A tryptophan sits among phenylalanines in the helical face of our target, an antibiotic biosynthesis monooxygenase family protein from Halobacteriales. Beside this aromatic pocket runs a stretch rich in acidic residues. The binder is an antibody Fv, with each chain numbered sequentially. All structures and binding changes here come from computer prediction, not lab measurement.

Target: MIVVANRFDVDDEHSAAFVEQFKETSDHLTEHEGFRGFKVLTPEKADTHVSLTFWRSRDDFDAWVNSEDFAEAHEGDSLSDMMNAHPELEIHEVAFERESTEVIPTAE

Starting design: VH: EVQLVESGGGLVQPGGSLRLSCAASGFTVSNHKIHWVRQAPGKGLEWVASIKLSKGSIYYADSVKGRFTISADTSKNTAYLQMNSLRAEDTAVYYCARESLGSMGIFYTPYWGQGTLVTVSS VL: DIQMTQSPSSLSASVGDRVTITCRASQSVGSNLAWYQQKPGKAPKLLIYSASLRLSGVPSRFSGSRSGTDFTLTISSLQPEDFATYYCQQYKSYPWTFGQGTKVEIK

Structure prediction before any mutation:
């Protein structure tokens, strides 16, 4: 399992629009083989906004990057208006993970 | 299909001027960063200037600052490089390129034109 | 400004050889590093971006890697169409800077 982190230098005034952009454009990810999750992070005590994509394998991520859905998502360039620099892309292999044993009550 | 076509190169004397055009098709020029990159004969690649029209961001290499002006015209879907006070060292093939950053923020620069030759010589 | 020192400046190789080209950045560029192939009279062609991501349609024999500020382009089994000049480019910050190029020639 891998995590792809992309780190963005976004001014506070653009934070809400930045998050909204990802909500609008990430829906296609749910249909890709090996996709495991997507999170957009805003800084609480940090310098950057972060997108995290979770993949079963590096090959699954590479297949998405080479897909038509990826190409379509990259025809616009509205994110660059919200950023002060090119993003920093990081790819990490999950070496270990641990899940909570807490039982979460079902909301009604 | 995304395409970029440069034009406007030619032979010019030192101190002269030229305007290069980068005609875009398959995308709207105001929506993307456009770059000019040059290559002197037998030499490597050198970045010259960049524009993002929708943000109004413009960047120049120190070697051309004050002499070159990058611009774009949405109605003609074309980017321009106005080159003034040309010098012999400006002799190069000039390429325009478009980056892809998109809504997912993964950057790459896959789209390049064929280049246009500028020769600055007496 | 970030300087990109590329080596070797040229090399001779045979079809089927493994070819390795390196670039060193004068300061950290993170993963903001691309590799281009250029043939005479043609525009540069993007091969690798983000240090290790291969562009769609680029053969799998091309790979990129990073160790700190050192970057490597590897061609695992050289083909006749791979004889070209290769450039690295950092895009962390303006001015964008390129390595001086590596000419790969037929032996």
């Amino acid at each position: 399992m891998i995590v792809v982190a992309n780190r963005f230098d976004v001014d506070d005034e653009h934070s809400a629009a930045f998050v909204e952009q990802f909500k609008e454009t990430s829906d296609h990810l749910t249909e890709h083989e090996g996709f495991r999750g997507f999170k957009v992070l805003t800084p609480e005590k940090a310098d950057t906004h972060v997108s995290l994509t979770f993949w079963r394998s590096r090959d699954d991520f590479d297949a998405w990057v080479n897909s038509e859905d990826f190409a379509e998502a990259h025809e616009g360039d509205s994110l660059s208006d919200m950023m002060n620099a090119h993003p920093e892309l990081e790819i990490h292999e999950v070496a270990f993970e641990r899940e909570s044993t807490e039982v979460i009550p079902t909301a009604e | 299909e995304v395409q970029l076509v440069e034009s406007g190169g030619g032979l010019v004397q030192p101190g002269g001027s030229l305007r290069l055009s980068c005609a875009a098709s398959g995308f709207t020029v105001s929506n993307h960063k456009i770059h000019w990159v040059r290559q002197a004969p037998g030499k490597g690649l050198e970045w010259v200037a960049s524009i993002k029209l929708s943000k109004g961001s413009i960047y120049y290499a120190d070697s051309v600052k004050g002499r070159f002006t990058i611009s774009a015209d949405t109605s003609k879907n074309t980017a321009y490089l106005q080159m003034n006070s040309l010098r012999a060292e400006d002799t190069a093939v000039y390429y325009c390129a478009r980056e892809s950053l998109g809504s997912m923020g993964i950057f790459y620069t896959p789209y390049w034109g064929q280049g246009t030759l500028v020769t600055v010589s007496s | 400004d970030i300087q990109m020192t590329q080596s070797p400046s040229s090399l001779s190789a045979s079809v089927g050889d493994r070819v390795t080209i390196t670039c060193r950045a004068s300061q950290s560029v993170g993963s903001n590093l691309a590799w281009y192939q250029q043939k005479p009279g043609k525009a540069p062609k993007l091969l690798i971006y983000s240090a290790s991501l291969r562009l769609s349609g680029v053969p799998s024999r091309f790979s990129g890697s990073r160790s700190g500020t050192d970057f490597t382009l590897t061609i695992s089994s050289l083909q006749p169409e791979d004889f070209a000049t290769y450039y690295c480019q950092q895009y962390k910050s303006y001015p964008w800077t390129f390595g001086q190029g590596t000419k790969v020639e037929i032996k």

## Candidate 1: heavy-chain Asn31Ser

Put simply, Asn31Ser is predicted to leave the binder sticking just as before. This CDR-H1 residue trades a glancing contact with the target's Asp77 for equally faint ones with Ser78 and Ser80. The starting design remains the current lead.

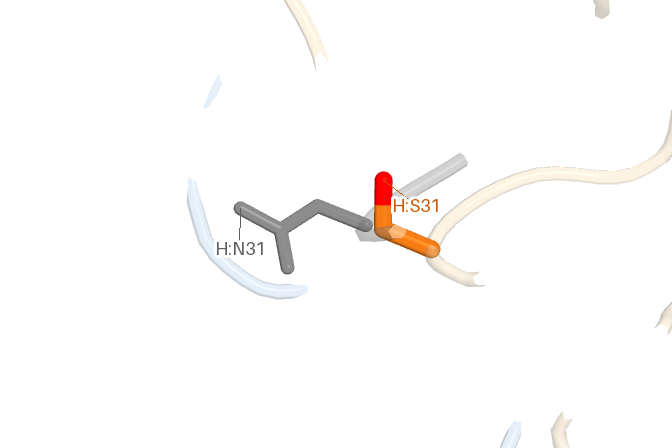
Heavy-chain Asn31Ser, with no target residue close enough to draw; close-ups show old side chains in gray, new ones in orange and target residues in blue. Each close-up shows one of several predicted models, with close polar atoms joined by dashes; a bond that most other predictions lack is treated as absent in the text.

## Candidate 2: heavy-chain Gly26Ser/Ser103Asn

From what the model says, Gly26Ser/Ser103Asn likely has little effect on binding. Position 26 makes no steady contact either way. In CDR-H3, Asn103 stays against the target's Gln21 and Thr25, losing serine's side-chain hydrogen bonds to Thr25 and Ala73 but finding Ser78. It looks like an even polar trade, and neither mutation is kept.

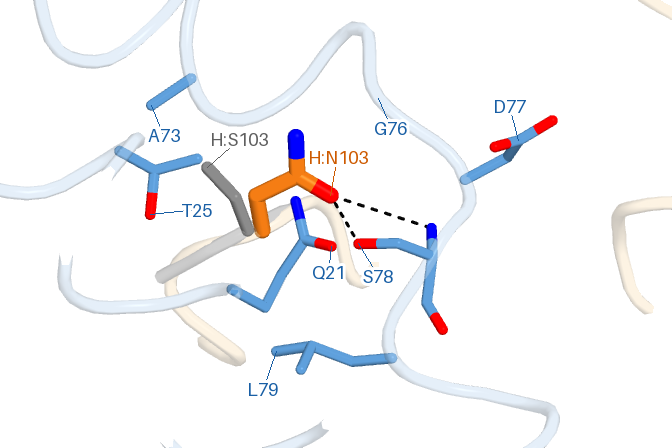
Heavy-chain Ser103Asn with target residues including Gln21, Thr25, Ala73 and Ser78.

## Candidate 3: heavy-chain Glu99Gly

The predicted consequence of Glu99Gly is preserved binding. In CDR-H3, Glu99 hydrogen-bonds to the target's His86 but sits near the like-charged Asp77. Glycine removes both attraction and repulsion, which may cancel. Glu99 stays.

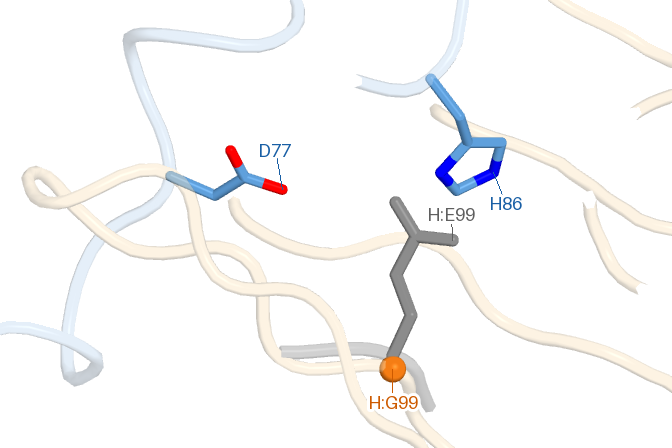
Heavy-chain Glu99Gly with the target's Asp77 and His86.

## Candidate 4: heavy-chain Ser54Arg

With Ser54Arg included, the binder is expected to outbind the current lead. This CDR-H2 serine hydrogen-bonds to the target's Asp81. Arginine makes that a salt bridge and also reaches the backbone of Asp77, while some CDR-H3 contacts rearrange. A long, positive side chain seems well suited to this acidic stretch, and Arg54 is carried forward.

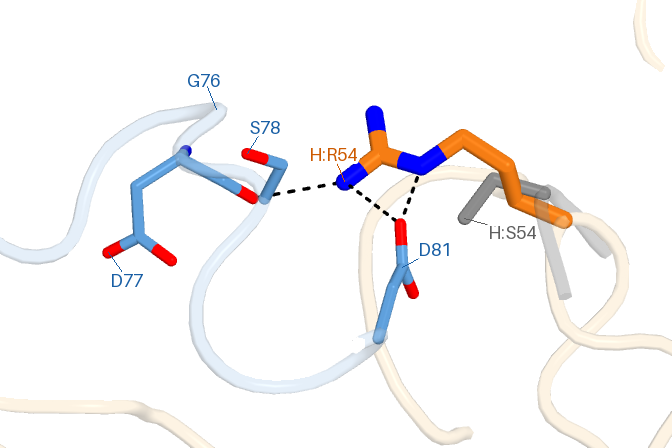
Heavy-chain Ser54Arg with target residues including Asp77 and Asp81.

## Candidate 5: light-chain Tyr49Lys

In short, Tyr49Lys makes the modelled binder stick less tightly. Both versions of this framework residue only graze the target's Val65 and Phe70, but nearby, heavy-chain Tyr108 loses Phe70 and Ile106 loses Leu89. A charge beside this hydrophobic patch may unsettle its neighbours. The mutation is dropped.

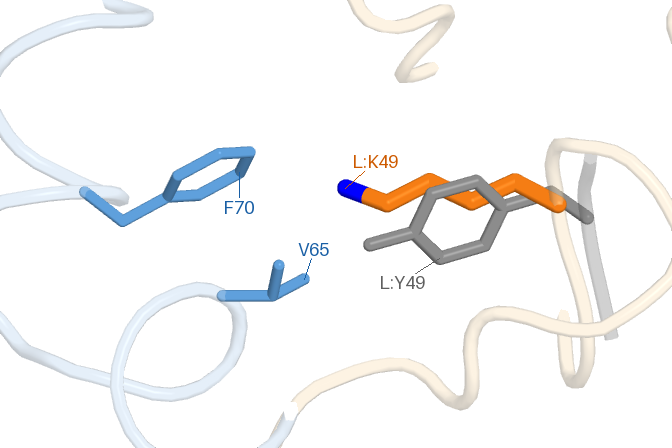
Light-chain Tyr49Lys with the target's Val65 and Phe70.

## Candidate 6: heavy-chain Tyr108Phe/light-chain Leu53Ser

Going by the model, Tyr108Phe/Leu53Ser likely diminishes binding sharply. In the current lead, Tyr108 in CDR-H3 rests on the target's Phe70, and Leu53 in CDR-L2 covers Phe61 and Leu89. The mutant cannot be placed reliably, so its contacts are unknown. Replacing a hydrophobic leucine with a small polar serine is a plausible cause, but the mutations are not tested separately. Both are dropped.

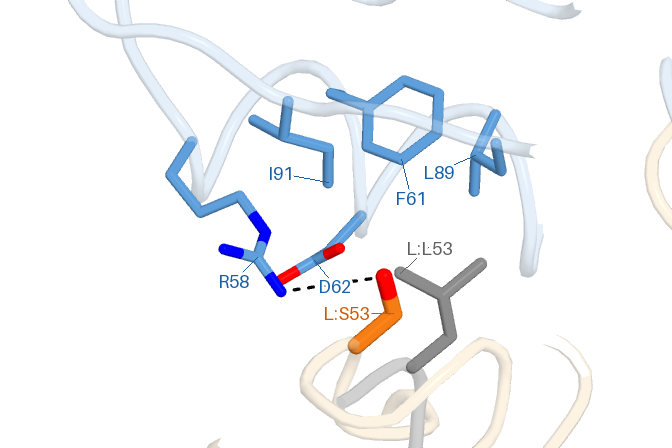
Light-chain Leu53Ser with target residues including Phe61 and Leu89.

## Candidate 7: heavy-chain Met104Leu

For Met104Leu, the computed consequence is weakened binding. Met104 extends from CDR-H3 into the aromatic pocket, meeting the target's Phe22, Phe38 and Trp64. Leucine keeps Phe22 and Trp64 and picks up Ala73, but loses Phe38 and a backbone hydrogen bond to Asn6. Methionine's longer, unbranched chain probably fits deeper, and it stays.

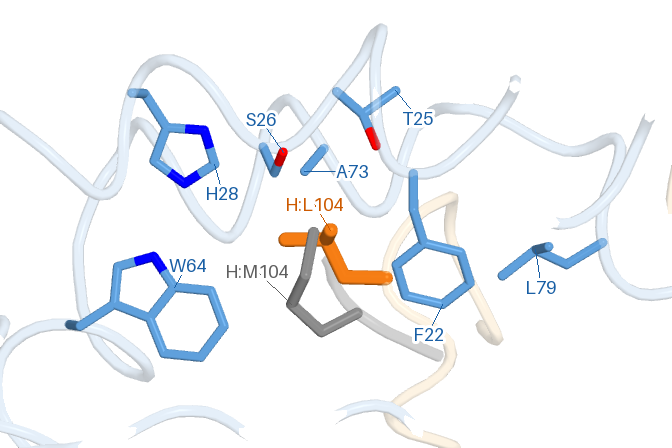
Heavy-chain Met104Leu with target residues including Phe22, Trp64 and Ala73.

## Candidate 8: light-chain Ser52Ala

Carrying Ser52Ala, the binder should track the current lead closely in predicted binding. This CDR-L2 position loses its side-chain hydrogen bond to the target's Arg58 but keeps the backbone one, suggesting that the hydroxyl adds little. Ser52 stays.

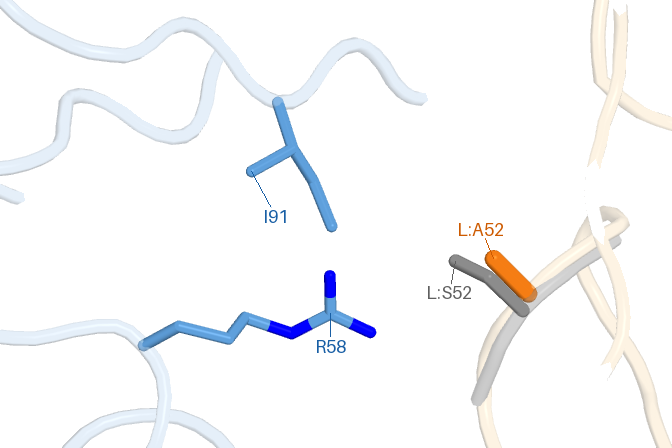
Light-chain Ser52Ala with the target's Arg58 and Ile91.

## Candidate 9: heavy-chain Tyr111Phe

Simply put, Tyr111Phe leaves the predicted grip about the same. Neither ring at this CDR-H3 position makes steady contact with the target, so removing the hydroxyl has little to disturb. The current lead is unchanged.

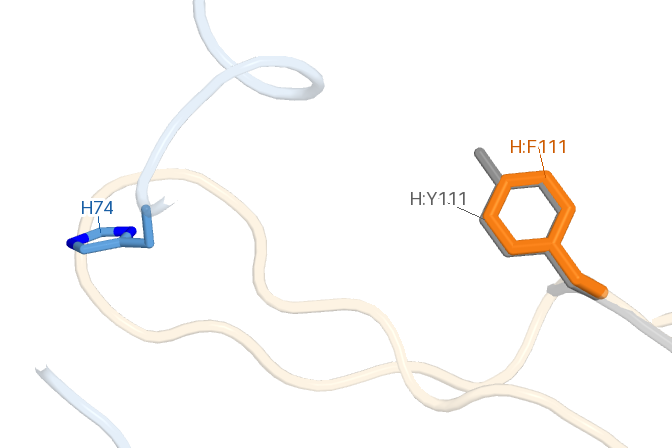
Heavy-chain Tyr111Phe with the target's His74.

## Candidate 10: light-chain Tyr49Phe/Lys92Ser

According to the model, Tyr49Phe/Lys92Ser likely enhances binding. Phe49 settles against the target's Phe70, which tyrosine only brushed, while Ser92 in CDR-L3 gives up lysine's salt bridge to Glu88. Together with Tyr49Lys, this suggests that position 49 prefers a nonpolar ring, though the gain cannot be assigned to either mutation alone. Both are carried forward.

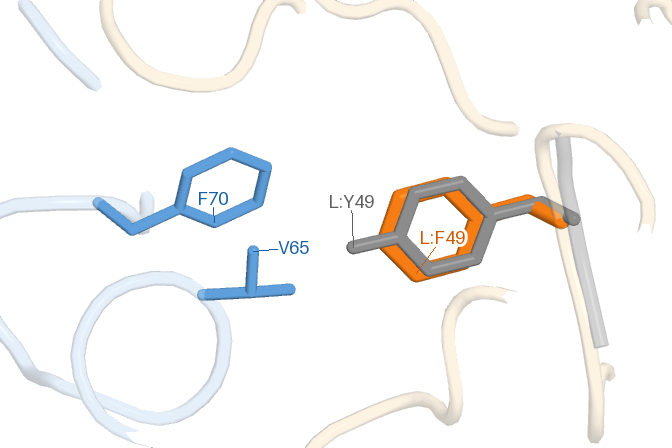
Light-chain Tyr49Phe with the target's Val65 and Phe70.

## Candidate 11: heavy-chain Arg54Val/Lys55Phe

The expected consequence of Arg54Val/Lys55Phe is weaker binding. Val54 loses the salt bridge to the target's Asp81 and the hydrogen bond to Asp77. Phe55 still touches Asp81 but cannot make lysine's hydrogen bonds to the backbone of Asp81 and Met83. Hydrophobic side chains seem a poor match for this acidic surface, and the pair is dropped.

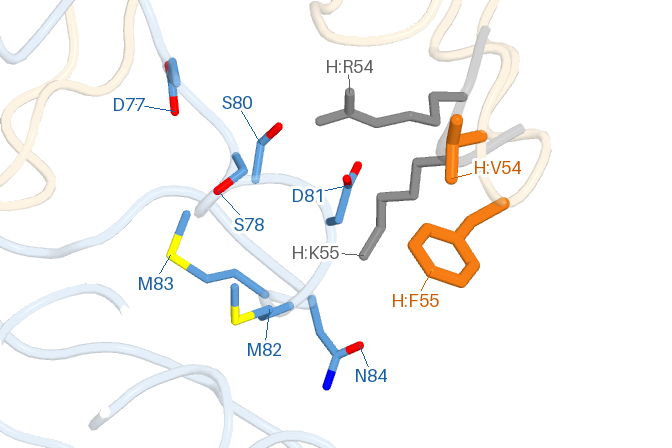
Heavy-chain Arg54Val/Lys55Phe with target residues including Asp77, Asp81 and Met83.

## Candidate 12: heavy-chain Gly105Met

With Gly105Met in place, the binder is predicted to fall far short of the current lead. This CDR-H3 position keeps its backbone hydrogen bond to the target's Asn6, and methionine adds contacts with Phe8, Phe18, Phe22, Leu79 and Met83. Those gains do not explain the result. Perhaps the pocket is overfilled, or the loop needs glycine's backbone freedom. Gly105 stays.

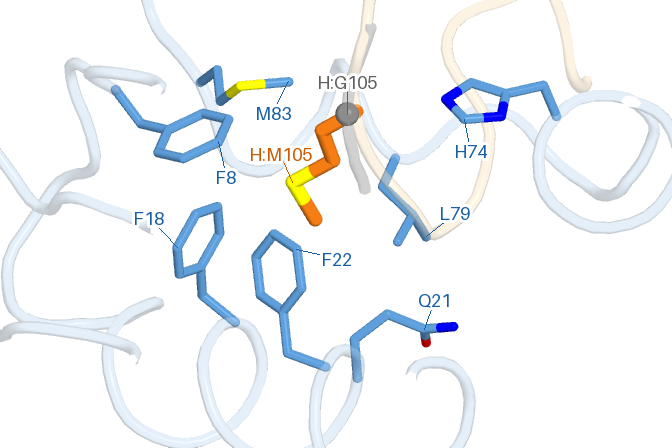
Heavy-chain Gly105Met with target residues including Phe8, Phe18, Phe22, Leu79 and Met83.

## Candidate 13: light-chain Trp96Phe

In plain terms, Trp96Phe makes the modelled binder stick more tightly. Both rings at this CDR-L3 position lie against the target's His86, and elsewhere heavy-chain His32 gains a hydrogen bond to Glu72. The smaller ring may let the loops settle differently, but the local contacts offer no clear explanation. Phe96 is carried forward.

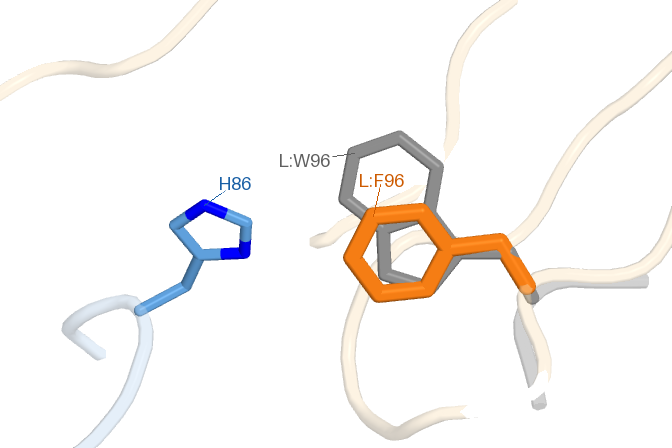
Light-chain Trp96Phe with the target's His86.

## Candidate 14: heavy-chain Lys55Arg/light-chain Leu53Met

The model suggests that Lys55Arg/Leu53Met likely diminishes binding. Arg55 adds hydrogen bonds to the target's Asn84 and the backbone of Asp81, and Met53 reaches beyond Phe61 to Val65 and Leu89. Heavy-chain His32 loses its snug fit with Glu72, but otherwise the contacts leave the decline unexplained. Neither mutation is kept.

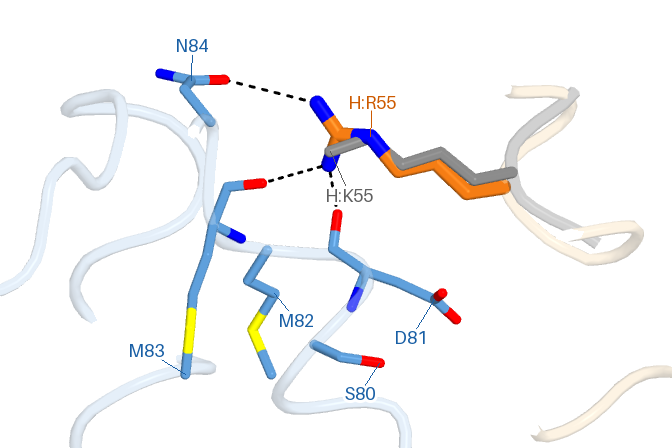
Heavy-chain Lys55Arg with target residues including Asp81, Met83 and Asn84.

## Candidate 15: heavy-chain Ile106Phe/light-chain Tyr91Glu

The modelled consequence of Ile106Phe/Tyr91Glu is strengthened binding. In CDR-H3, Ile106 touches the target's Phe70 and Leu89, and phenylalanine extends this to Phe61, Trp64 and His74. In CDR-L3, Glu91 keeps a backbone hydrogen bond to His86 but loses tyrosine's side-chain contact. Fuller aromatic packing is the likelier explanation, though neither mutation is isolated. Both are carried forward.

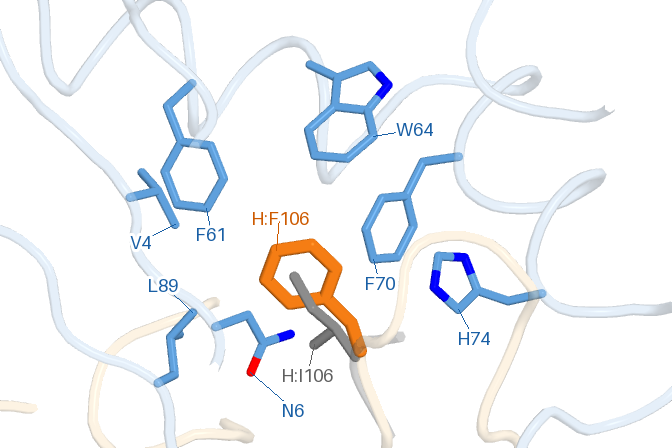
Heavy-chain Ile106Phe with target residues including Phe61, Trp64, Phe70, His74 and Leu89.

## What this target wants

The best design overall is candidate 15, predicted to bind far better than the start, with a confidently modelled interface. It carries heavy-chain Ser54Arg/Ile106Phe and light-chain Tyr49Phe/Tyr91Glu/Lys92Ser/Trp96Phe.

Final design: VH: EVQLVESGGGLVQPGGSLRLSCAASGFTVSNHKIHWVRQAPGKGLEWVASIKLRKGSIYYADSVKGRFTISADTSKNTAYLQMNSLRAEDTAVYYCARESLGSMGFFYTPYWGQGTLVTVSS VL: DIQMTQSPSSLSASVGDRVTITCRASQSVGSNLAWYQQKPGKAPKLLIFSASLRLSGVPSRFSGSRSGTDFTLTISSLQPEDFATYYCQQESSYPFTFGQGTKVEIK

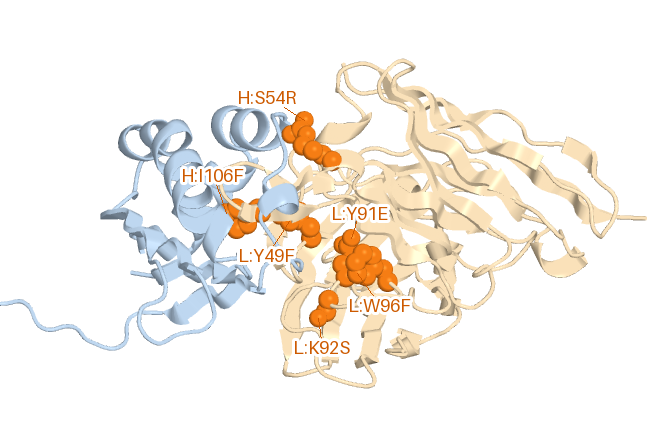
The final complex, with the target in pale blue, the binder in pale orange and side chains that differ from the start as orange spheres.

The predictions favor a CDR-H3 shaped to the pocket around the target's Trp64: a long, flexible methionine at heavy-chain 104, glycine at 105 and, on the evidence of a paired change, an aromatic ring at 106. At the rim, the best design covers the target's Phe70 and Phe61 with heavy-chain Tyr108 and light-chain Phe49 and Leu53. Against the target's His86, light-chain 96 does better as phenylalanine than as tryptophan.

Along the acidic stretch, the predictions favor positive charge, with heavy-chain Arg54 pairing with the target's Asp77 and Asp81, flanked by Lys52 and Lys55. The tested changes at heavy-chain 26, 31, 99, 103 and 111 and light-chain 52 matter little.

The predictions argue against lysine at light-chain 49, a hydrophobic pair at heavy-chain 54 and 55, leucine at 104 and bulk at 105. Replacing light-chain Leu53 also calls for caution, since both candidates that do so fare worse, though each carries a second mutation. Extra contacts alone are not enough: the side chain has to suit both the chemistry and the space.